# Fitting a nanobody to the HigB-1 toxin

How can a binder grip a surface where charged, polar and greasy groups lie side by side? Covering a nonpolar group is usually favorable, but taking water from a polar one carries a cost unless a new partner is supplied. The helices and loops near the N-terminus of toxin HigB-1, a plasmid maintenance killer protein from Neisseria zoodegmatis, pose this problem.

Target sequence: MIKSFKHKGLAIFFETGNKAGIQANHAEKLKLQLSALNRATSPRDVNAPGWQLHQLSGNLKDHWSIKVNGNWRITFRFNGNDVEVVDYQDYH

Starting nanobody: QVQLQESGGGTVQPGGSLKLSCSAAPELFSSLRNIGWFRQAPGQEREFVAGIVSRYGIDYYADSVKGRFTISRDNAMNAVYLQMNSVKAEDTAVYYCAANSEIGGFDDAEDIDYWGQGTQVTVSS

A model of the two together, with the target as the first chain:
């Protein structure tokens, strides 16, 4: 279950559907990915085709990344069965 | 039976202030994920005004009310308030308390789980 967000606009979108804080053309994919993250108990539960799941390195070793569209990614970490510090950034 | 109860509507002069209240039974209030306000002017659809994301305590606003209206939540009173400042004639509407217990669906009036009965706000000189 998603317990916290780093990105405020993504948190509002997840909880309400309000798109003001996200790229509007990402809304359908973000809804799918956030729903999957909310159900996930491990990183493999979000290893869908085209999402390019990978673990980050260095100081973010416990963090994972999935691709939204273009250069945009969702990053997050697991704490047991929960997902935390969900962020949404352009990695150009 | 109405599960959300509004109060505080009335007539206010342009530039004035008014505070709306919405309350619910404790068990309903504790289950709500999103709570806020919509409004409906005559001949228009209900439009979003302000909301609170309960889990994260995040408040957010329609562009037309940013900087003038403030939404707040009182968990001890099981209530949400809309402080309306610097009101304009265009703010004249029936104001509805609205809430969802599920994720999503707060961006469209057709997807709202719970409505209050509405309270009239009239801005007139």
């Amino acid at each position: 279950m998603i317990k916290s967000f780093k990105h405020k606009g993504l948190a509002i979108f997840f909880e309400t559907g309000n798109k003001a804080g996200i790229q509007a053309n990402h809304a359908e994919k973000l809804k799918l990915q956030l729903s999957a993250l909310n159900r996930a108990t491990s990183p493999r539960d979000v290893n869908a085709p085209g999402w390019q799941l990978h673990q980050l390195s260095g100081n973010l070793k416990d963090h994972w990344s999935i691709k939204v569209n273009g250069n945009w990614r969702i990053t997050f970490r697991f704490n047991g069965n929960d997902v935390e510090v969900v962020d949404y950034q352009d990695y150009h | 039976q109405v599960q959300l109860q509004e109060s505080g509507g009335g007539t206010v002069q342009p530039g004035g202030s008014l505070k709306l209240s919405c309350s619910a039974a404790p068990e309903l209030f504790s289950s709500l994920r999103n709570i806020g306000w919509f409004r409906q002017a005559p001949g228009q659809e209900r439009e979003f005004v302000a909301g609170i994301v309960s889990r994260y305590g995040i408040d957010y606003y329609a562009d037309s009310v940013k900087g003038r209206f403030t939404i707040s939540r009182d968990n001890a009173m099981n209530a949400v308030y809309l402080q309306m400042n610097s009101v304009k004639a265009e703010d004249t509407a029936v104001y509805y308390c609205a809430a969802n217990s599920e994720i999503g669906g707060f961006d469209d009036a057709e997807d709202i789980d719970y409505w209050g009965q509405g309270t009239q706000v009239t801005v007139s000189s």

All structures and outcomes here are computed predictions, and real binding may differ. Numbering is sequential along each chain and follows no antibody scheme. Each variant is built on, and compared with, the best design so far, called the incumbent. The nanobody's binding loops are CDR1, CDR2 and CDR3.

## Variant 1

Arg55 to Met in CDR2 is expected to raise affinity greatly. The starting nanobody has no reliable placement on the target, whereas the variant docks with Met55 against target Met1. A flexible, nonpolar side chain plausibly suits that neighbor better than a charged one. This variant becomes the incumbent.

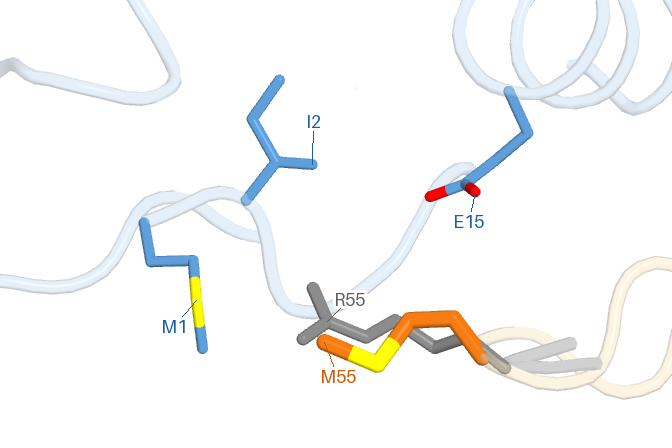
Arg55 to Met, with the old side chain gray, the new one orange, and target Met1, Ile2 and Glu15 blue. Dashes in these pictures mark polar contacts in a single prediction; the text counts only contacts that most of the models share.

## Variant 2

The edits are Phe29 to Tyr in CDR1 and Ile103 to Arg in CDR3. Predicted verdict: a large loss. Phe29 has no stable target contact in the incumbent, while Ile103 rests on target Phe14 and Glu15. The variant cannot be placed reliably, and neither edit can be blamed alone.

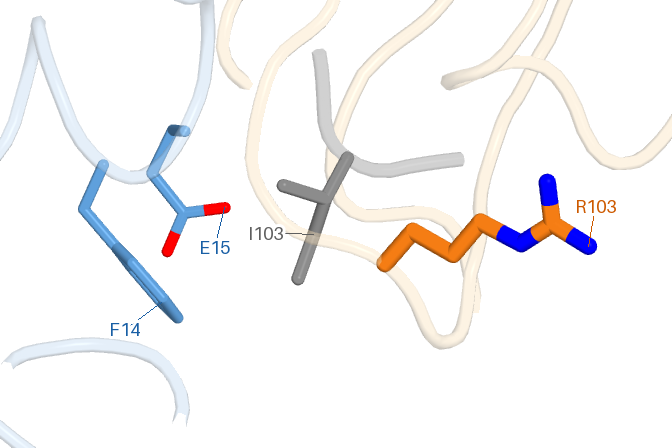
Ile103 to Arg, with target Phe14 and Glu15.

## Variant 3

With Tyr56 to Leu and Gly105 to Leu, modelled binding worsens sharply. In CDR2, Tyr56 hydrogen-bonds to the backbone of target Ile2 and lies across target Lys3, Ser4, Phe5 and Glu15. In CDR3, Gly105 bonds backbone to backbone with target Thr16. No dependable pose remains, perhaps because leucine lacks tyrosine's ring and hydroxyl, or crowds the glycine's space.

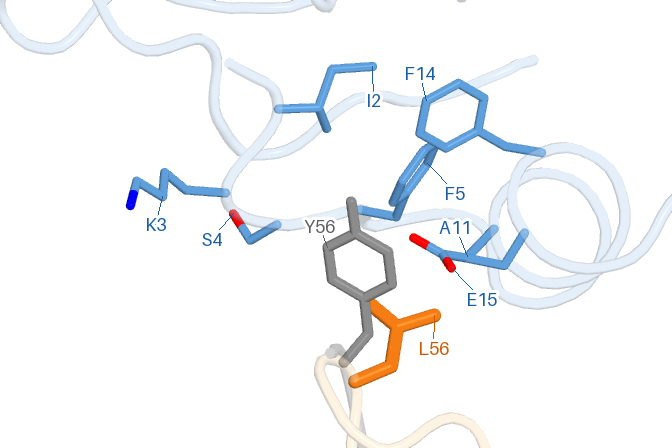
Tyr56 to Leu, overlaid on the incumbent's pose, with target Ile2 through Phe5.

## Variant 4

Ile58 to Ala in CDR2 is expected to lower affinity greatly. Ile58 nestles against target Lys8 and Ile12, and with alanine the docking becomes uncertain. A lone methyl group probably cannot cover this patch of helix.

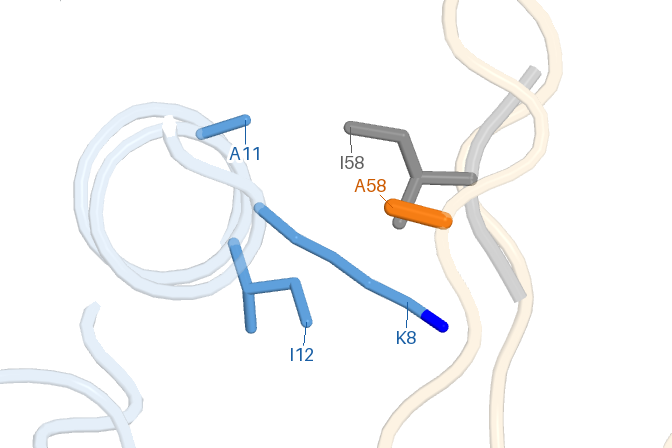
Ile58 to Ala, with target Lys8, Ala11 and Ile12.

## Variant 5

The edits are Ile58 to Glu and Tyr60 to Phe in CDR2. Predicted verdict: a large loss. The original pair covers target Lys8, Ile12 and Thr16, and the variant finds no convincing pose. Burying a carboxylate beside target Ile12 may be costly, though the missing tyrosine hydroxyl could also matter.

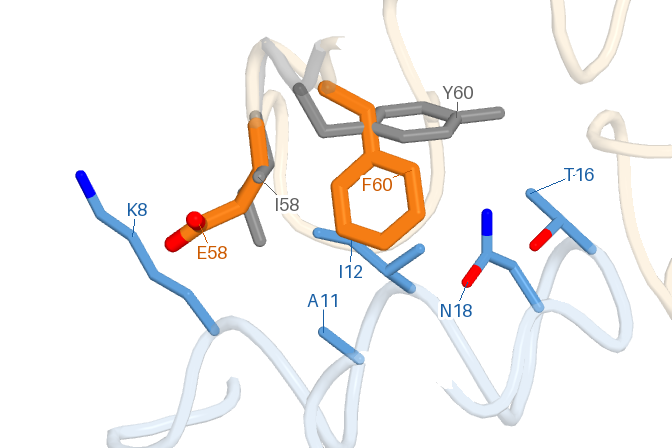
Ile58 to Glu and Tyr60 to Phe, overlaid on the incumbent's pose, with target Lys8, Ile12 and Thr16.

## Variant 6

With Gly57 to Lys in CDR2 and Ile103 to Arg, predicted binding improves. Position 57 makes no lasting target contact before or after, and Arg103 lies against target Phe14 and Glu15 as isoleucine does, so the contacts leave the gain unexplained. Arginine can evidently fit here, suggesting that Tyr29 harms variant 2 or that Lys57 compensates. Both edits carry forward.

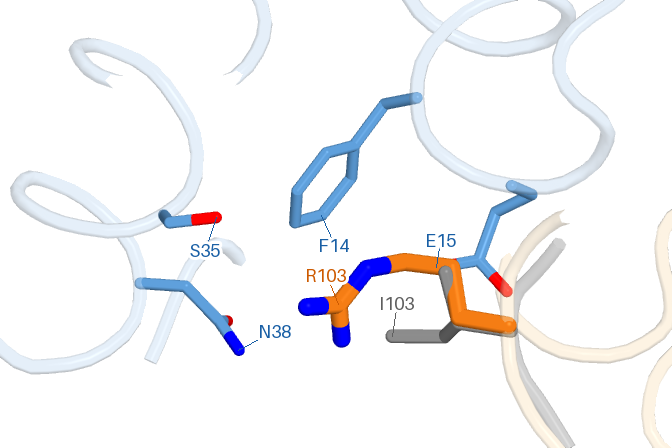
Ile103 to Arg, with target Phe14, Glu15, Ser35 and Asn38.

## Variant 7

Asn34 to His in CDR1, with Tyr56 to Phe, is expected to lower affinity greatly. Asn34 hydrogen-bonds to the backbone of target Glu15, and His34 also bonds to that residue. Phe56 keeps most of the ring's packing but loses the bond to target Ile2, while binder Val53 leaves target Ile12. The absent hydroxyl is a plausible cause, but is not isolated.

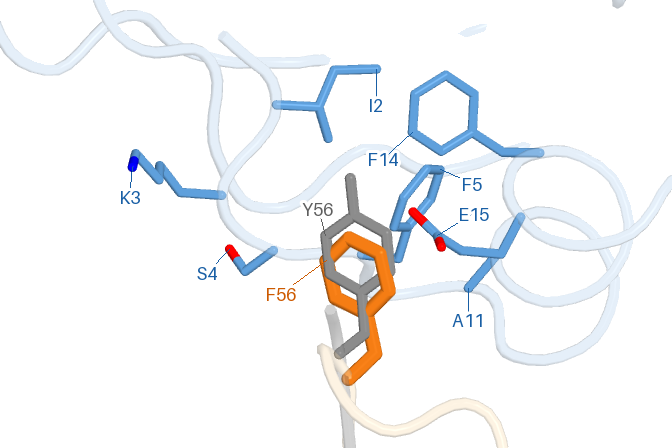
Tyr56 to Phe, with target Ile2 through Phe5 and Glu15.

## Variant 8

The edit is Asn34 to Val. Predicted verdict: a gain. The hydrogen bond to the backbone of target Glu15 gives way to packing against target Thr16, and binder Val53 loses touch with target Ile12. Compact valine may suit threonine's methyl group and cost less to bury than an amide. Val34 joins the incumbent.

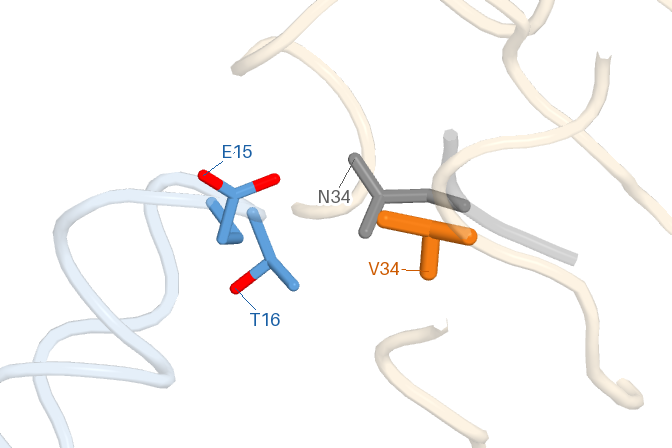
Asn34 to Val, with target Glu15 and Thr16.

## Variant 9

With Arg103 to Pro and Asp107 to Ser in CDR3, computed binding worsens sharply. Pro103 touches target Glu15 but no longer Phe14. Ser107 keeps the backbone bond to target Thr16 but releases target Gly17. Lost packing or proline's rigidity may outweigh a new contact between binder Val34 and target Glu15.

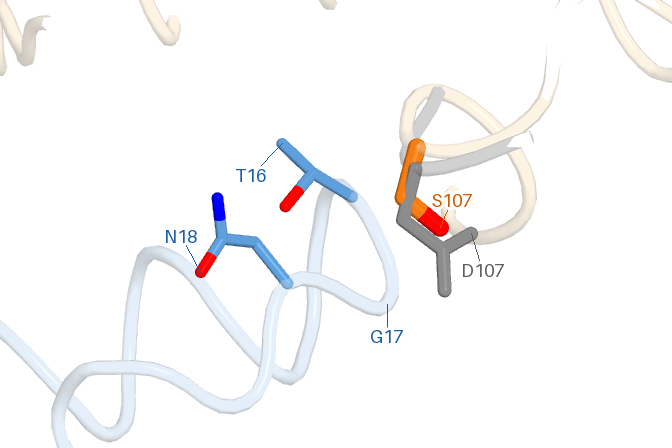
Asp107 to Ser, with target Thr16, Gly17 and Asn18.

## Variant 10

Asp59 to Met in CDR2, with Gly104 to Ala in CDR3, is expected to lower affinity greatly. The original residues use their backbones to bond to target Lys8 and Glu15, respectively. The variant has no trustworthy pose. Position 104 may need glycine's conformational freedom, although either edit could be responsible.

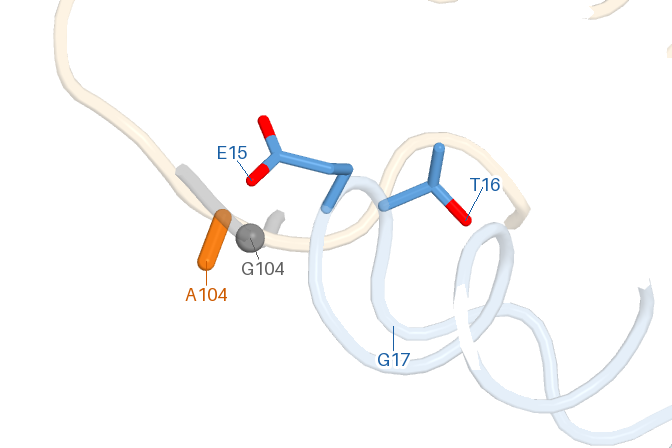
Gly104 to Ala, overlaid on the incumbent's pose, with target Glu15 through Gly17.

## Variant 11

The edit is Arg33 to Asn in CDR1. Predicted verdict: a large loss. A salt bridge to target Glu15 becomes an ordinary hydrogen bond. Binder Met55 also leaves target Met1, and binder Asp107 loses its bond to target Thr16. Polarity alone seems unable to replace arginine's charge and reach.

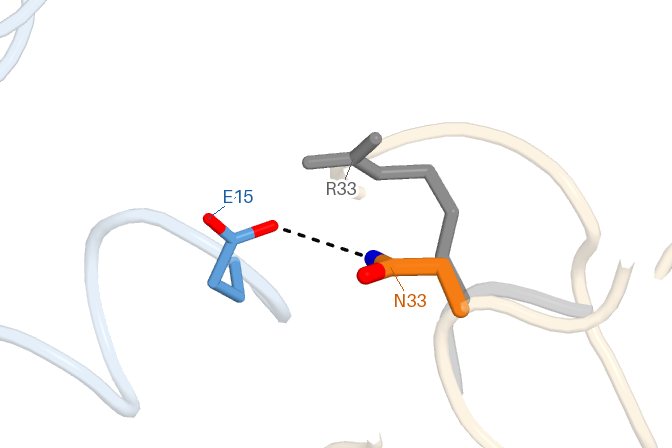
Arg33 to Asn, with target Glu15.

## Variant 12

With Asp107 to Gly, modelled binding worsens. The backbone bond to target Thr16 survives, but contact with target Gly17 disappears, as does that between binder Tyr60 and target Asn18. The side chain probably adds packing and helps steady the loop.

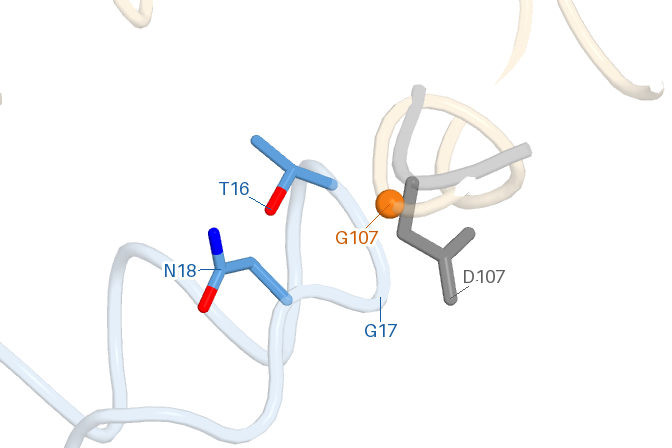
Asp107 to Gly, with target Thr16, Gly17 and Asn18.

## Variant 13

Arg33 to Leu is expected to lower affinity greatly. Leucine only grazes target Glu15, where arginine forms a salt bridge. Both a polar and a nonpolar replacement now fare badly, supporting the inference that this position needs a long, positive side chain.

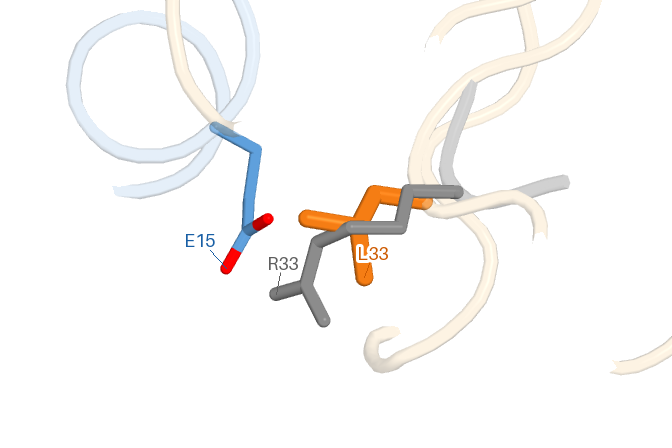
Arg33 to Leu, with target Glu15.

## Variant 14

The edits are Tyr56 to Asn and Gly104 to Arg. Predicted verdict: a large loss. Asn56 bonds to the backbone of target Phe5 instead of Ile2 and lacks the ring's broad packing. Arg104 merely brushes target Glu15 and Thr16, and the backbone bonds from binder positions 59, 104 and 105 vanish. New contacts from binder Met55 and Asp107 apparently cannot compensate.

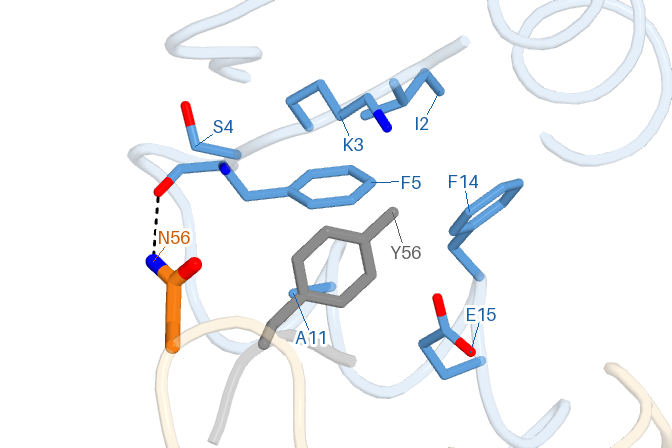
Tyr56 to Asn, with target Ile2 through Phe5 and Glu15.

## Variant 15

With Val34 to Leu and Phe106 to Ile, predicted binding worsens sharply. Both positions still touch target Thr16, but CDR3 residues 106 and 107 lose their backbone bonds to it, and binder Asp107 trades target Gly17 for Asn18. Either change of shape could displace the loop, even though both side chains stay hydrophobic.

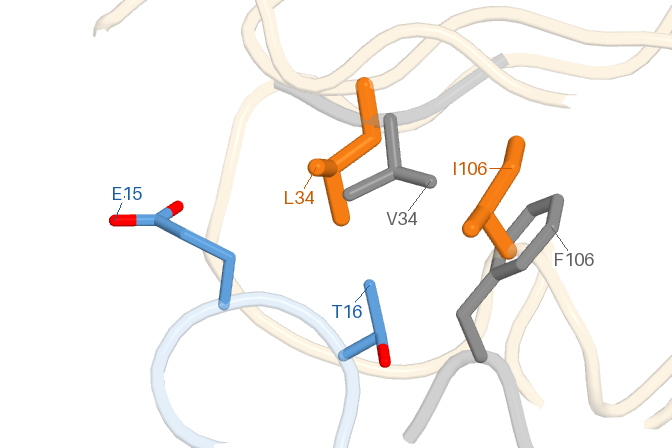
Val34 to Leu and Phe106 to Ile, with target Glu15 and Thr16.

## Variant 16

Met55 to Val is expected to lower affinity. Methionine reaches target Met1, whereas valine has no persistent partner. Together with variant 1, this suggests that both length and nonpolar character count here.

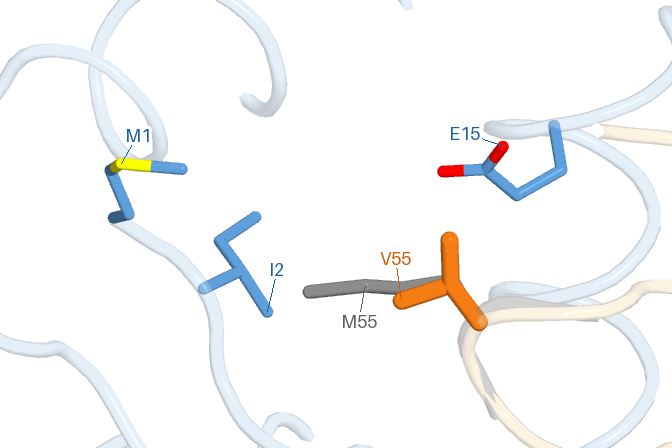
Met55 to Val, with target Met1, Ile2 and Glu15.

## Variant 17

The edits are Val53 to Arg in CDR2 and Asp107 to Met. Predicted verdict: a large loss. In the incumbent, Val53 sits against target Glu15, and Asp107 engages target Thr16 and Gly17. The variant's placement is unresolved. Arginine may be too bulky despite its complementary charge, or methionine may disturb CDR3.

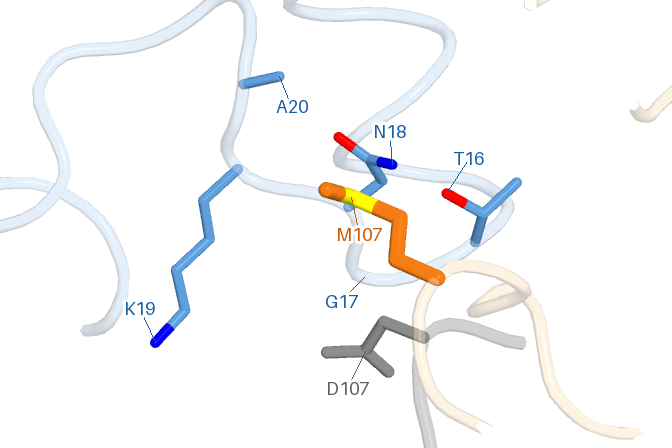
Asp107 to Met, overlaid on the incumbent's pose, with target Thr16 through Ala20.

## Variant 18

With Asp59 to Tyr and Glu102 to Arg, computed binding improves. Tyr59 retains the backbone bond to target Lys8. In CDR3, Arg102 just skims target Glu15, where Glu102 has no regular contact, and binder Tyr60 releases target Asn18. These contacts explain little, though a more positive binder may better complement target Glu15. Both edits are kept.

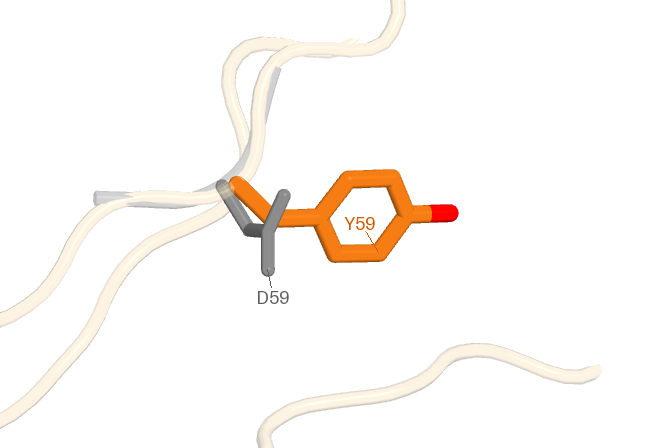
Asp59 to Tyr, with no target residue near enough to draw.

## Variant 19

Ile58 to Ala, now in the updated incumbent, is expected to lower affinity greatly. Packing against target Lys8 and Ile12 dwindles to a faint touch on the latter, and the pose shifts. Binder Tyr56 loses its bond to target Ile2, which binder Arg33 picks up, and binder Val34 leaves target Thr16. As in variant 4, isoleucine's bulk appears to seat the nanobody.

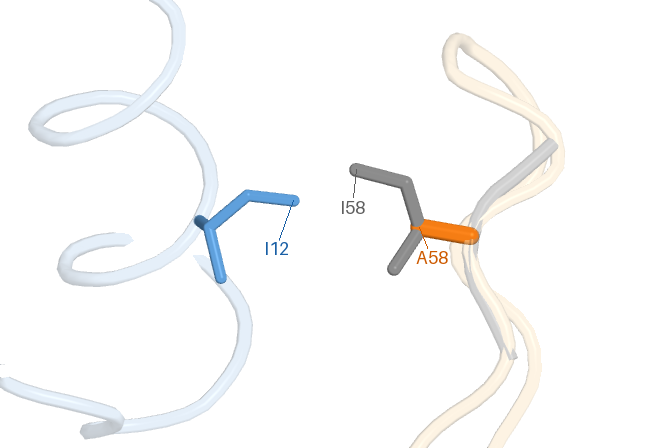
Ile58 to Ala, with the incumbent overlaid on the new pose beside target Ile12.

## What the target wants

The best design overall is variant 18, predicted to bind far better than the start. It carries Asn34 to Val, Arg55 to Met, Gly57 to Lys, Asp59 to Tyr, Glu102 to Arg and Ile103 to Arg.

Final nanobody: QVQLQESGGGTVQPGGSLKLSCSAAPELFSSLRVIGWFRQAPGQEREFVAGIVSMYKIYYYADSVKGRFTISRDNAMNAVYLQMNSVKAEDTAVYYCAANSRRGGFDDAEDIDYWGQGTQVTVSS

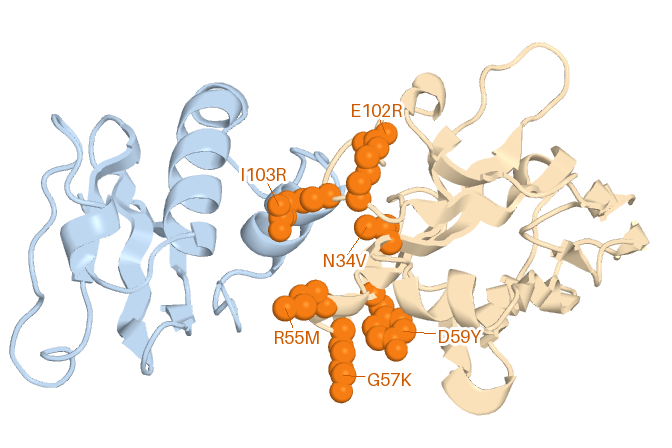
The final complex, with the target pale blue, the binder pale orange and the side chains changed from the start as orange spheres.

The predictions favor long, positive side chains at target Glu15, which forms salt bridges with binder Arg33 and Arg103 in the final model. They also favor nonpolar groups of suitable size: Ile58 against target Lys8 and Ile12, Val34 against target Thr16, and Met55, although its contact with target Met1 is not among those of the final interface. Binder Tyr56 offers both a ring and a hydroxyl to the target's N-terminal loop, and Tyr60 covers target Ile12 and Thr16. In CDR3, Gly104, Gly105, Phe106 and Asp107 pair their backbones with those of target Glu15 and Thr16.

Single edits argue against removing the charge at binder position 33 or shortening the side chains at 55, 58 and 107. Paired edits argue, less conclusively, against replacing Tyr56 or reshaping the CDR3 stretch from 104 to 106, especially by adding bulk at its glycines.